# Shaping a nanobody against a CdiI immunity protein

The target is a CdiI immunity protein domain-containing protein from Alphaproteobacteria, possibly just one domain of it. The site addressed by our 125-residue nanobody combines helices and loops, with hydrophobic side chains lying among acidic ones.

Target sequence: MPVPDEFVTFTAFFHQDFDLLFADGEGLIEDAIGHTPIEQRKIIKDYLDDLLSGKYTEAELRLIWKSTRAEISPFRGNDGSCADFLRLIRSFFA

Starting nanobody: QVQLVESGGGLVQTGGSLRLSCAASGRTIGVVAYGWFRQAPGKEREFVSSIRRFSGTTFYANSVKGRFTISRDNAKNTVYLQMNSLKAEDTAVYYCAAAVNFFLRTTDESAYKYWGQGTQVTVSS

Predicted structure:
């Protein structure tokens, strides 16, 4: 299943310094959503729901994440998972 | 702003049990994990247990594994610490904490931005 262009563009907000600036995750994720055109937010939200539907393994989610424009890995150096980070992002969408 | 209120502490004999509760309120949307820490008199505060908000993955300090269980009631926005087979060395003030930095380990105190006032647990012989 191809990654939507809207999601790929959205993931550019997760630049190489994102984790260093992530003192309060809600501010940065809220900013990323705020810079996303309203018409694209439903597409991104629906894609996140598909990713989190239970049909993907953690390994598959990691491969999808690595194929985007994101420059950080939400599963390195911590005790979280890619699925956890996607759920965090999803929680900020209406 | 997240407020955390612990309850359920008290005096219990060795071998006994207590259940601590932590009610979370306020703007919890950014919380990634909840944790329990404890501080005995004259000692540094130490990690006890944590639970990740979305996955429910749990972590325990070696000293409490098999005796303590962390859990969360999503509907009540409340975190619990079931403490069984209590020992004198479990005597401490227990703090509930909420982590907002996804990129830090939930076993590290530095991951936690919001803290409760603490509840005293005293285990006597």

Every structure and every change in binding described here is computed, with none measured. Residues are numbered sequentially along each chain, without an antibody numbering scheme. All replacements are in the nanobody, and each design is built on and compared with the parent, the best design so far.

## Across the three binding loops

What does F54M + N101S + F102H + L104G do?

Result: A large predicted loss. The model cannot place this variant reliably. In the parent, Phe54 lies against target Arg87, Leu88 and Ser91, Asn101 hydrogen-bonds to the backbone of target Phe22, and Phe102 meets a patch including target Phe85 and Leu88. Leu104 only grazes the surface. Lost hydrophobic packing is a plausible cause, but no single replacement can be blamed.

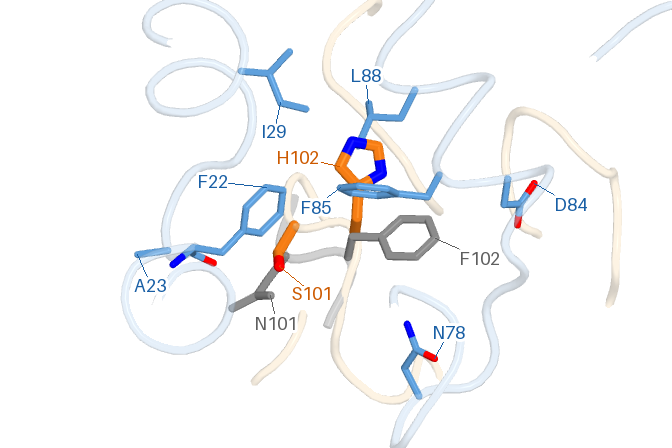
F102H and N101S, laid onto the parent's pose near target Phe22, Phe85 and Leu88, with old side chains gray, new ones orange and target residues blue. The close-ups each come from a single predicted structure, whose polar contacts are dashed; the text follows the consensus of the predictions, so the two can differ.

How does R27K + V100W + N101W + F102T fare?

Result: It scores far below the parent. No dependable pose emerges. Lysine keeps the charge with which Arg27 pairs with target Glu26 and Glu30, but CDR3 acquires two bulky rings while losing the one at 102, which may spoil its fit.

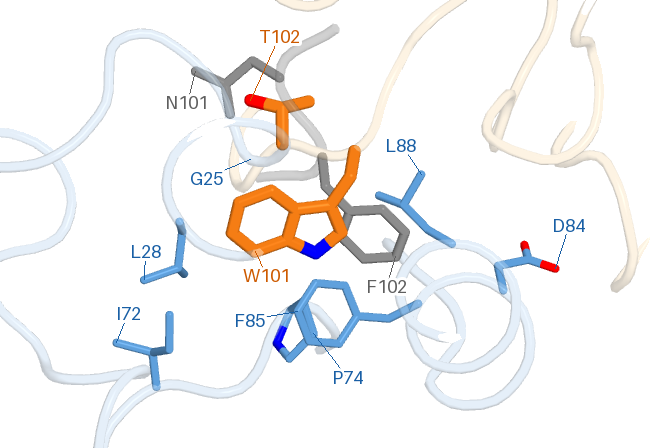
F102T and N101W near target Leu28, Ile72, Phe85 and Leu88.

What follows from V32I + R52Y + S55T + F103W?

Result: The predicted effect is positive, and this becomes the parent. Val32 reached target Leu88, and Ile32 adds Asp84 and Phe85. Tyr52 gives up arginine's salt bridges to target Asp79 and Asp84 and rests on Gly80, Ser81 and Asp84. Thr55 keeps serine's hydrogen bonds to target Asp84 and also touches Ala83. Trp103 retains target Phe18 but trades Asp19, Phe22, Ile72 and Phe85 for Asp24 and Gly25.

The pose shifts too: Phe54 gains a backbone hydrogen bond to target Asp84, while Phe102 loses its bond to target Asn78. Fuller packing may outweigh the lost salt bridges, though the credit belongs to the set.

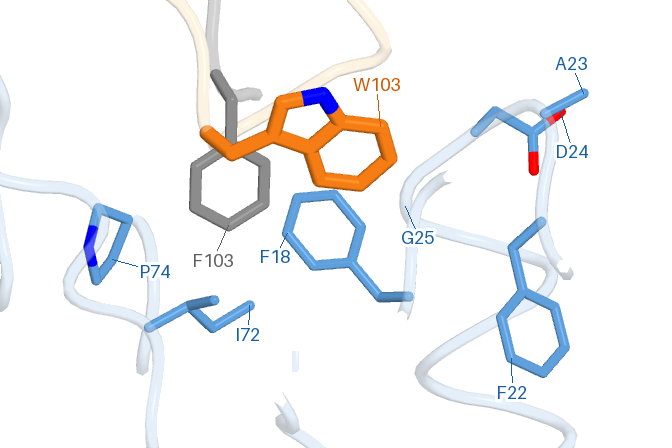
F103W among target Phe18, Phe22, Asp24 and Gly25.

## CDR1 and CDR2 along the target helix

What happens with F54M alone?

Result: The design is much less likely to bind, by the model. Its placement becomes uncertain. Phe54 covers target Asp84, Arg87 and Leu88, and flexible methionine probably cannot reproduce the broad, rigid face of its ring.

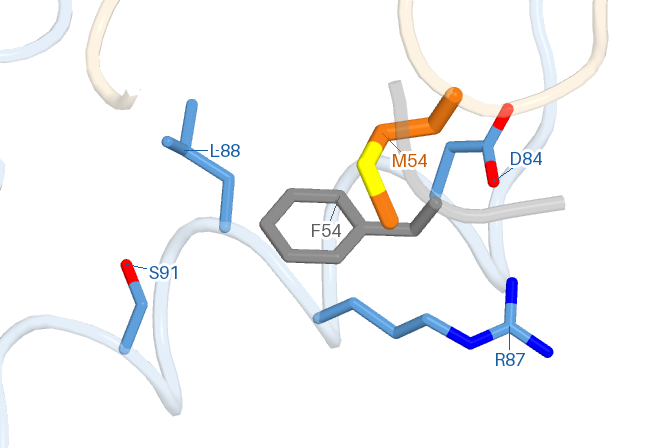
F54M beside target Asp84, Arg87 and Leu88.

How does the neighboring replacement R53I compare?

Result: The predicted effect is strongly negative. No convincing complex is found. Arg53 only brushes target Asp84 and Leu88, so its contacts do not explain this. It might support the loop's shape or supply favorable charge near an acidic surface.

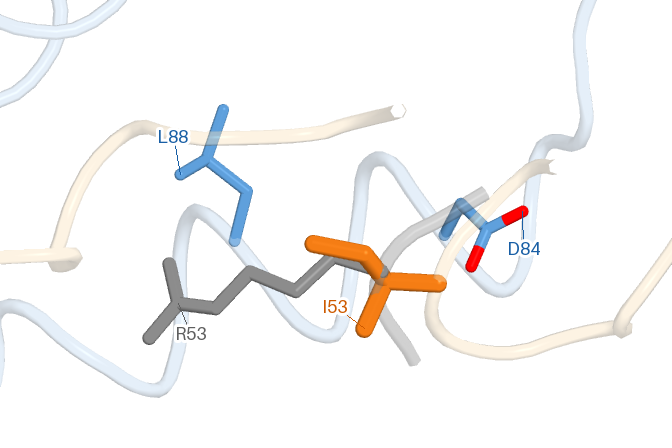
R53I near target Asp84 and Leu88.

What about returning to valine with I32V?

Result: It scores far below the parent. Valine keeps target Leu88 but no longer reaches Asp84 or Phe85. This isolates one of the earlier replacements: in this parent, isoleucine's extra carbon appears to fill an important space.

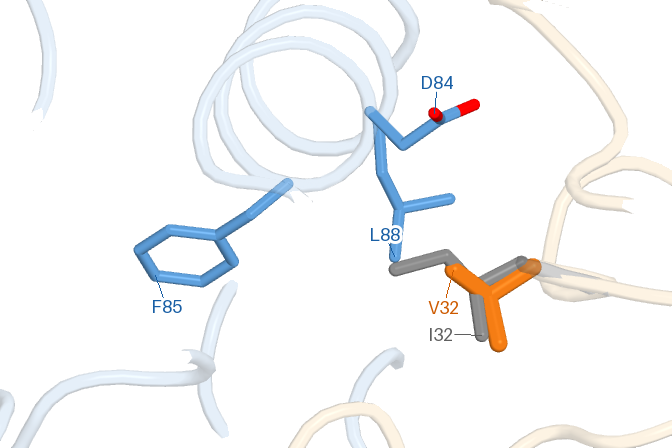
I32V facing target Asp84, Phe85 and Leu88.

And I32P at the same position?

Result: A large predicted loss. The model settles on no clear pose. Proline, like valine, lacks isoleucine's reach toward the target helix, and it may also distort the CDR1 backbone.

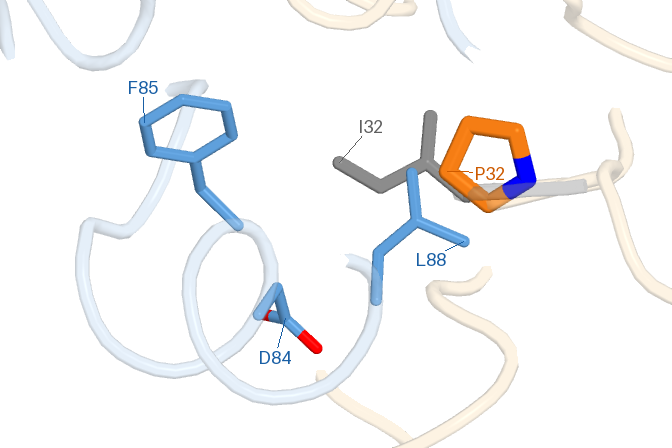
I32P facing target Asp84, Phe85 and Leu88.

What does Y52K + R53L + F54W + L104K do?

Result: Binding becomes far less likely, by the model. There is no reliable pose to inspect. Leu104 has no lasting target contact, but the other replacements remodel the CDR2 stretch around target Asp84, removing the Tyr52 ring and enlarging the one at 54. Their effects cannot be separated.

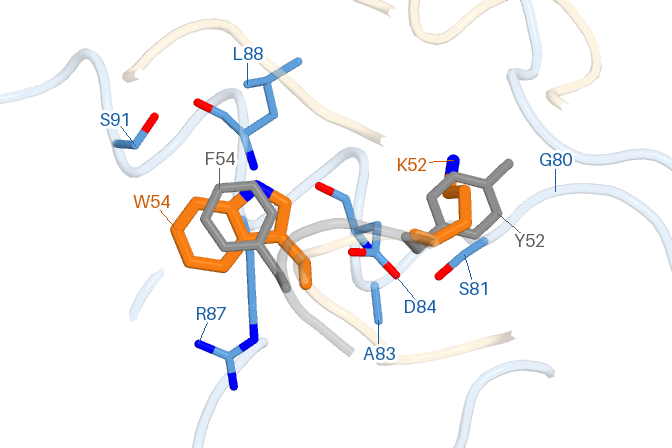
Y52K and F54W, laid onto the parent's pose near target Gly80, Ser81, Asp84 and Leu88.

## CDR3 and the target loops

What is the effect of R105S?

Result: A predicted gain, so Ser105 is carried forward. Arg105 formed a salt bridge with target Asp79 but also sat close to the positive target Arg76. Serine hydrogen-bonds to Asp79, probably keeping a useful link while relieving the repulsion.

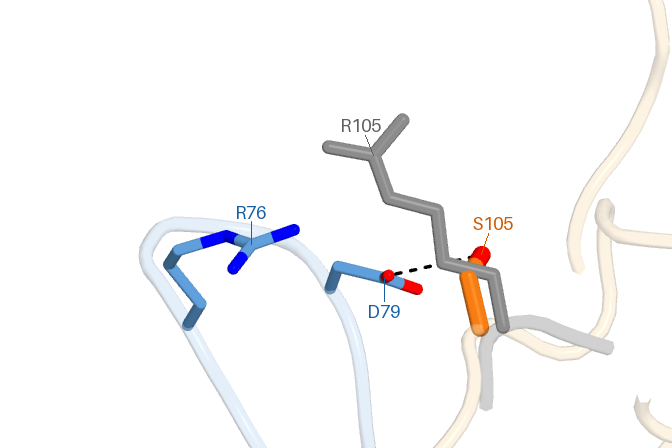
R105S beside target Arg76 and Asp79.

How does R27G + F59L + W103Y + S105R fare?

Result: It scores far below the parent. The complex is too uncertain to read. Glycine cannot make the salt bridges of Arg27, smaller side chains replace Phe59 at target Asp79 and Trp103 at target Phe18, and arginine returns to 105. Any of these could contribute.

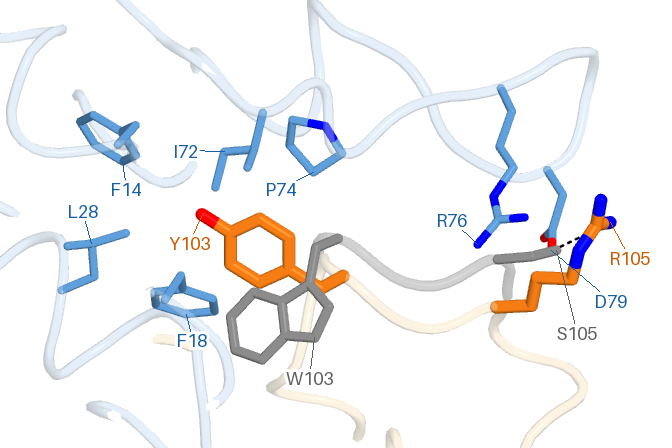
W103Y and S105R near target Phe18, Arg76 and Asp79.

What comes of Y52S + T57S + V100Y + E109A?

Result: The predicted effect is strongly negative. The variant has no trustworthy placement. Thr57 and Glu109 make little or no target contact, so suspicion falls on losing the Tyr52 ring or crowding position 100, where valine touches target Asp24 and shares a backbone hydrogen bond with Gly25. Neither is isolated.

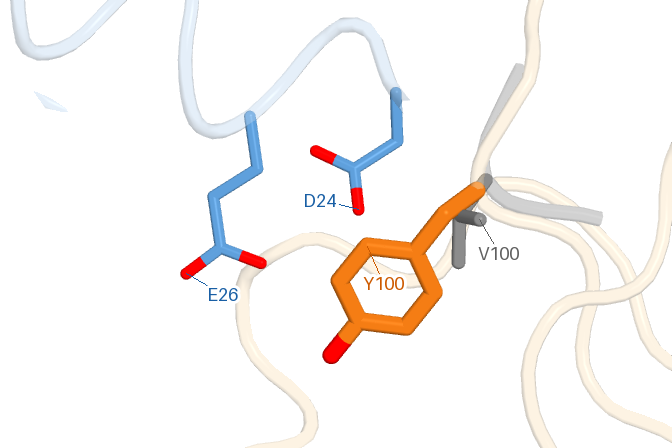
V100Y near target Asp24 and Glu26.

What does N101R do?

Result: The design scores above the parent and takes its place. Asn101 had only skimmed target Ala23, Asp24 and Gly25 since the pose shifted. Arg101 hydrogen-bonds to the Ala23 backbone, and neighboring Phe102 gains target Leu28 and Ile72. The new bond may help seat CDR3 in the hydrophobic patch.

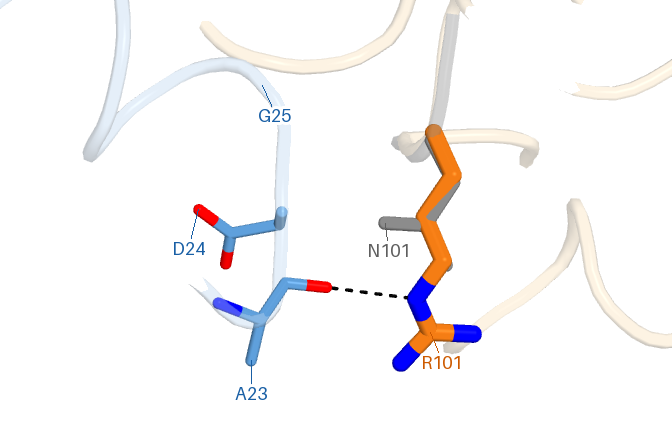
N101R beside target Ala23, Asp24 and Gly25.

How does R101Y compare?

Result: A predicted loss. Tyrosine leans on target Asp24 but lacks the bond to the Ala23 backbone. That hydrogen bond, perhaps helped by positive charge, seems more useful here than bulk.

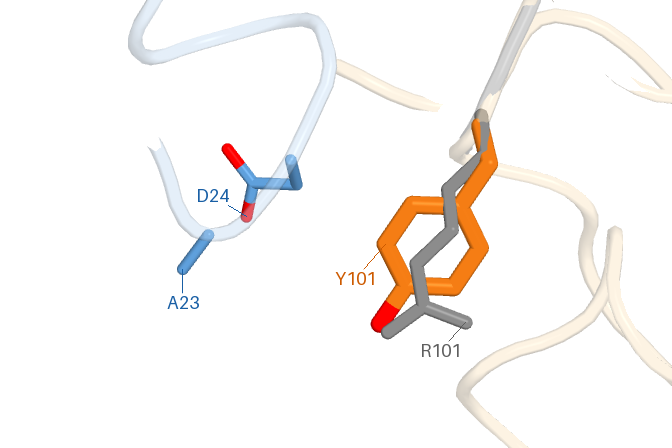
R101Y beside target Ala23 and Asp24.

What happens with W103M?

Result: It is less likely to bind, by the model. Trp103 contacts target Phe18, Asp24 and Gly25 and makes a backbone hydrogen bond to Arg76. Methionine instead meets target Phe14, Leu21 and Ile72. Arg101 switches from target Ala23 to Phe22, and Phe102 exchanges target Ile72 for Leu88. The large ring may hold the whole loop in a better arrangement.

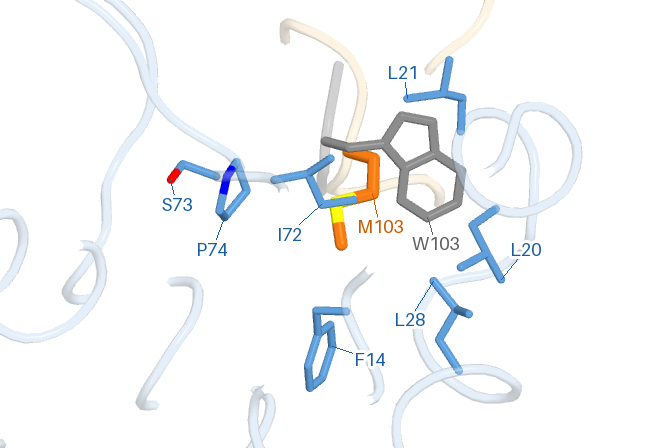
W103M near target Phe14, Leu21 and Ile72.

What about I32V + Y52S + W103F + T107S?

Result: The predicted loss is large. The model finds no secure pose. Thr107 makes no consistent contact, whereas the other replacements shrink packing side chains in all three loops. I32V was costly alone in an earlier parent, so the damage need not come from 52 or 103.

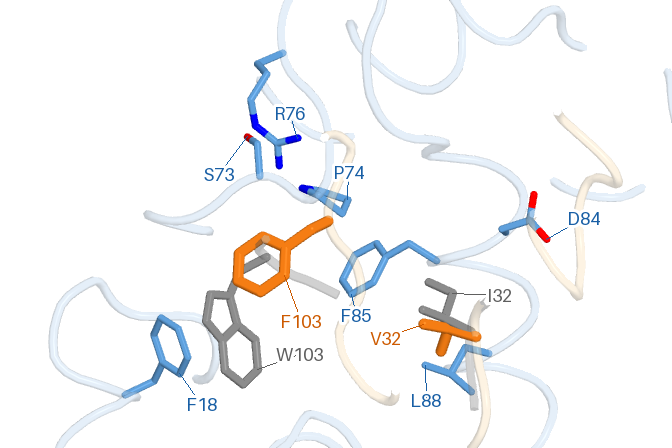
W103F and I32V, laid onto the parent's pose near target Phe18, Phe85 and Leu88.

## The acidic edge and the hydrophobic patch

What does R27H do?

Result: It scores about level with the parent, which keeps Arg27. The salt bridges to target Glu26 and Glu30 give way to a hydrogen bond and packing against Glu26. A polar contact may be enough at this edge.

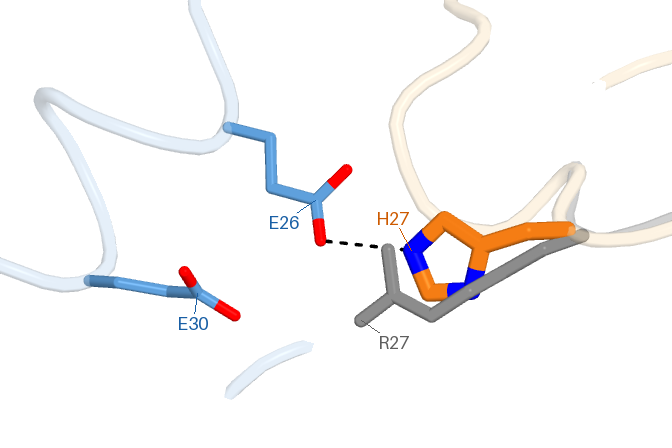
R27H beside target Glu26 and Glu30.

How does F102L fare?

Result: The predicted effect is negative. Phe102 nestles among target Phe14, Gly25, Leu28, Ile29, Ile72 and Phe85. Leucine keeps Gly25 and Phe85 and picks up Leu88, but loses the rest. Arg101 also loses its bond to target Ala23, and Trp103 slips off target Phe18 and Asp24. Leucine is hydrophobic but seems too small for this space.

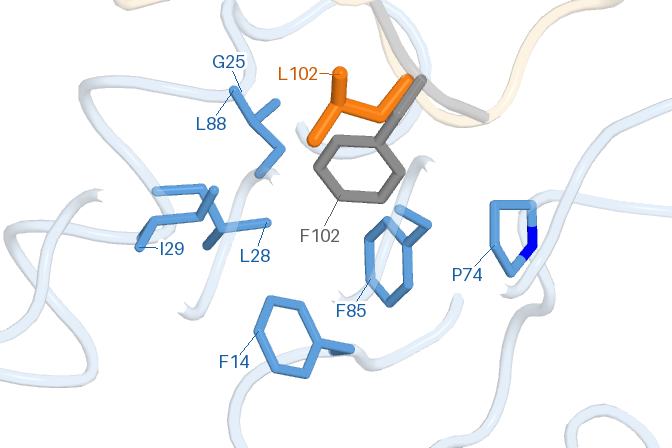
F102L among target Phe14, Leu28, Ile29, Phe85 and Leu88.

And F102R?

Result: It scores far below the parent. No credible pose remains. Arginine would bring a charge into largely nonpolar surroundings, probably shedding water without finding a compensating partner.

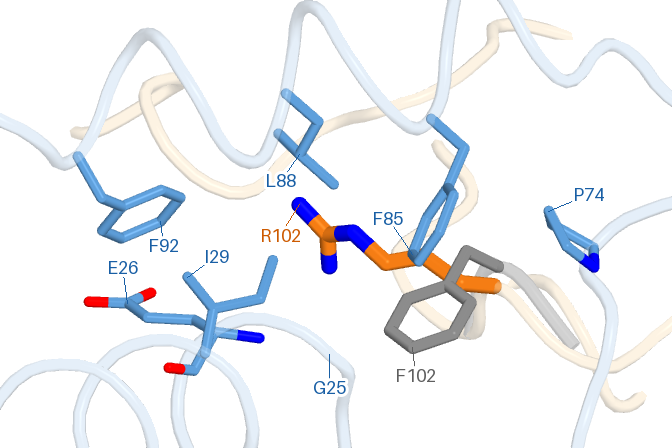
F102R, laid onto the parent's pose near target Ile29, Phe85 and Leu88.

## What this target wants

The best design overall carries V32I + R52Y + S55T + N101R + F103W + R105S. It scores far above the starting nanobody, with a confidently predicted interface.

Final nanobody: QVQLVESGGGLVQTGGSLRLSCAASGRTIGVIAYGWFRQAPGKEREFVSSIYRFTGTTFYANSVKGRFTISRDNAKNTVYLQMNSLKAEDTAVYYCAAAVRFWLSTTDESAYKYWGQGTQVTVSS

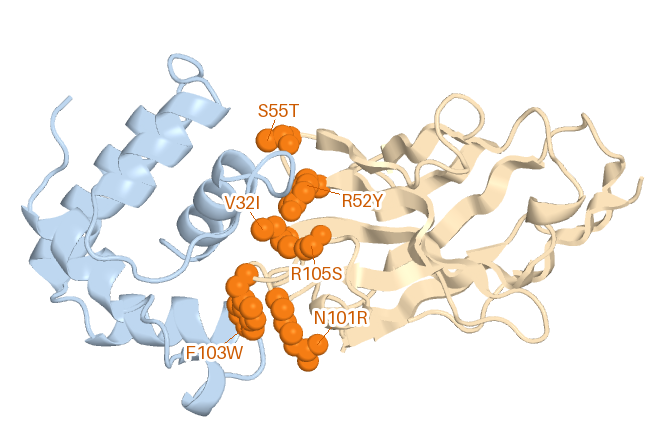
The whole final complex, target pale blue and nanobody pale orange, with side chains that differ from the start as orange spheres.

The predictions favor well-fitted hydrophobic side chains at the center: Phe102 in the patch around target Leu28, Ile72 and Phe85, Trp103 against target Phe18, and Ile32 and Phe54 on the helix bearing target Leu88. Tyr52 and Thr55 complete the contact around target Asp84, though neither was tested alone.

Around this core, the model prefers specific hydrogen bonds, from Arg101 to the backbone of target Ala23 and from small, neutral Ser105 to target Asp79. Position 27 accepts arginine or histidine beside target Glu26, and Lys113 pairs with target Asp24, although it was never varied.

The predictions argue against shrinking the side chains at 32, 54, 102 or 103, burying a charge at 102, or placing arginine at 105 beside target Arg76. They also favor keeping Arg53, despite how little it touches the target.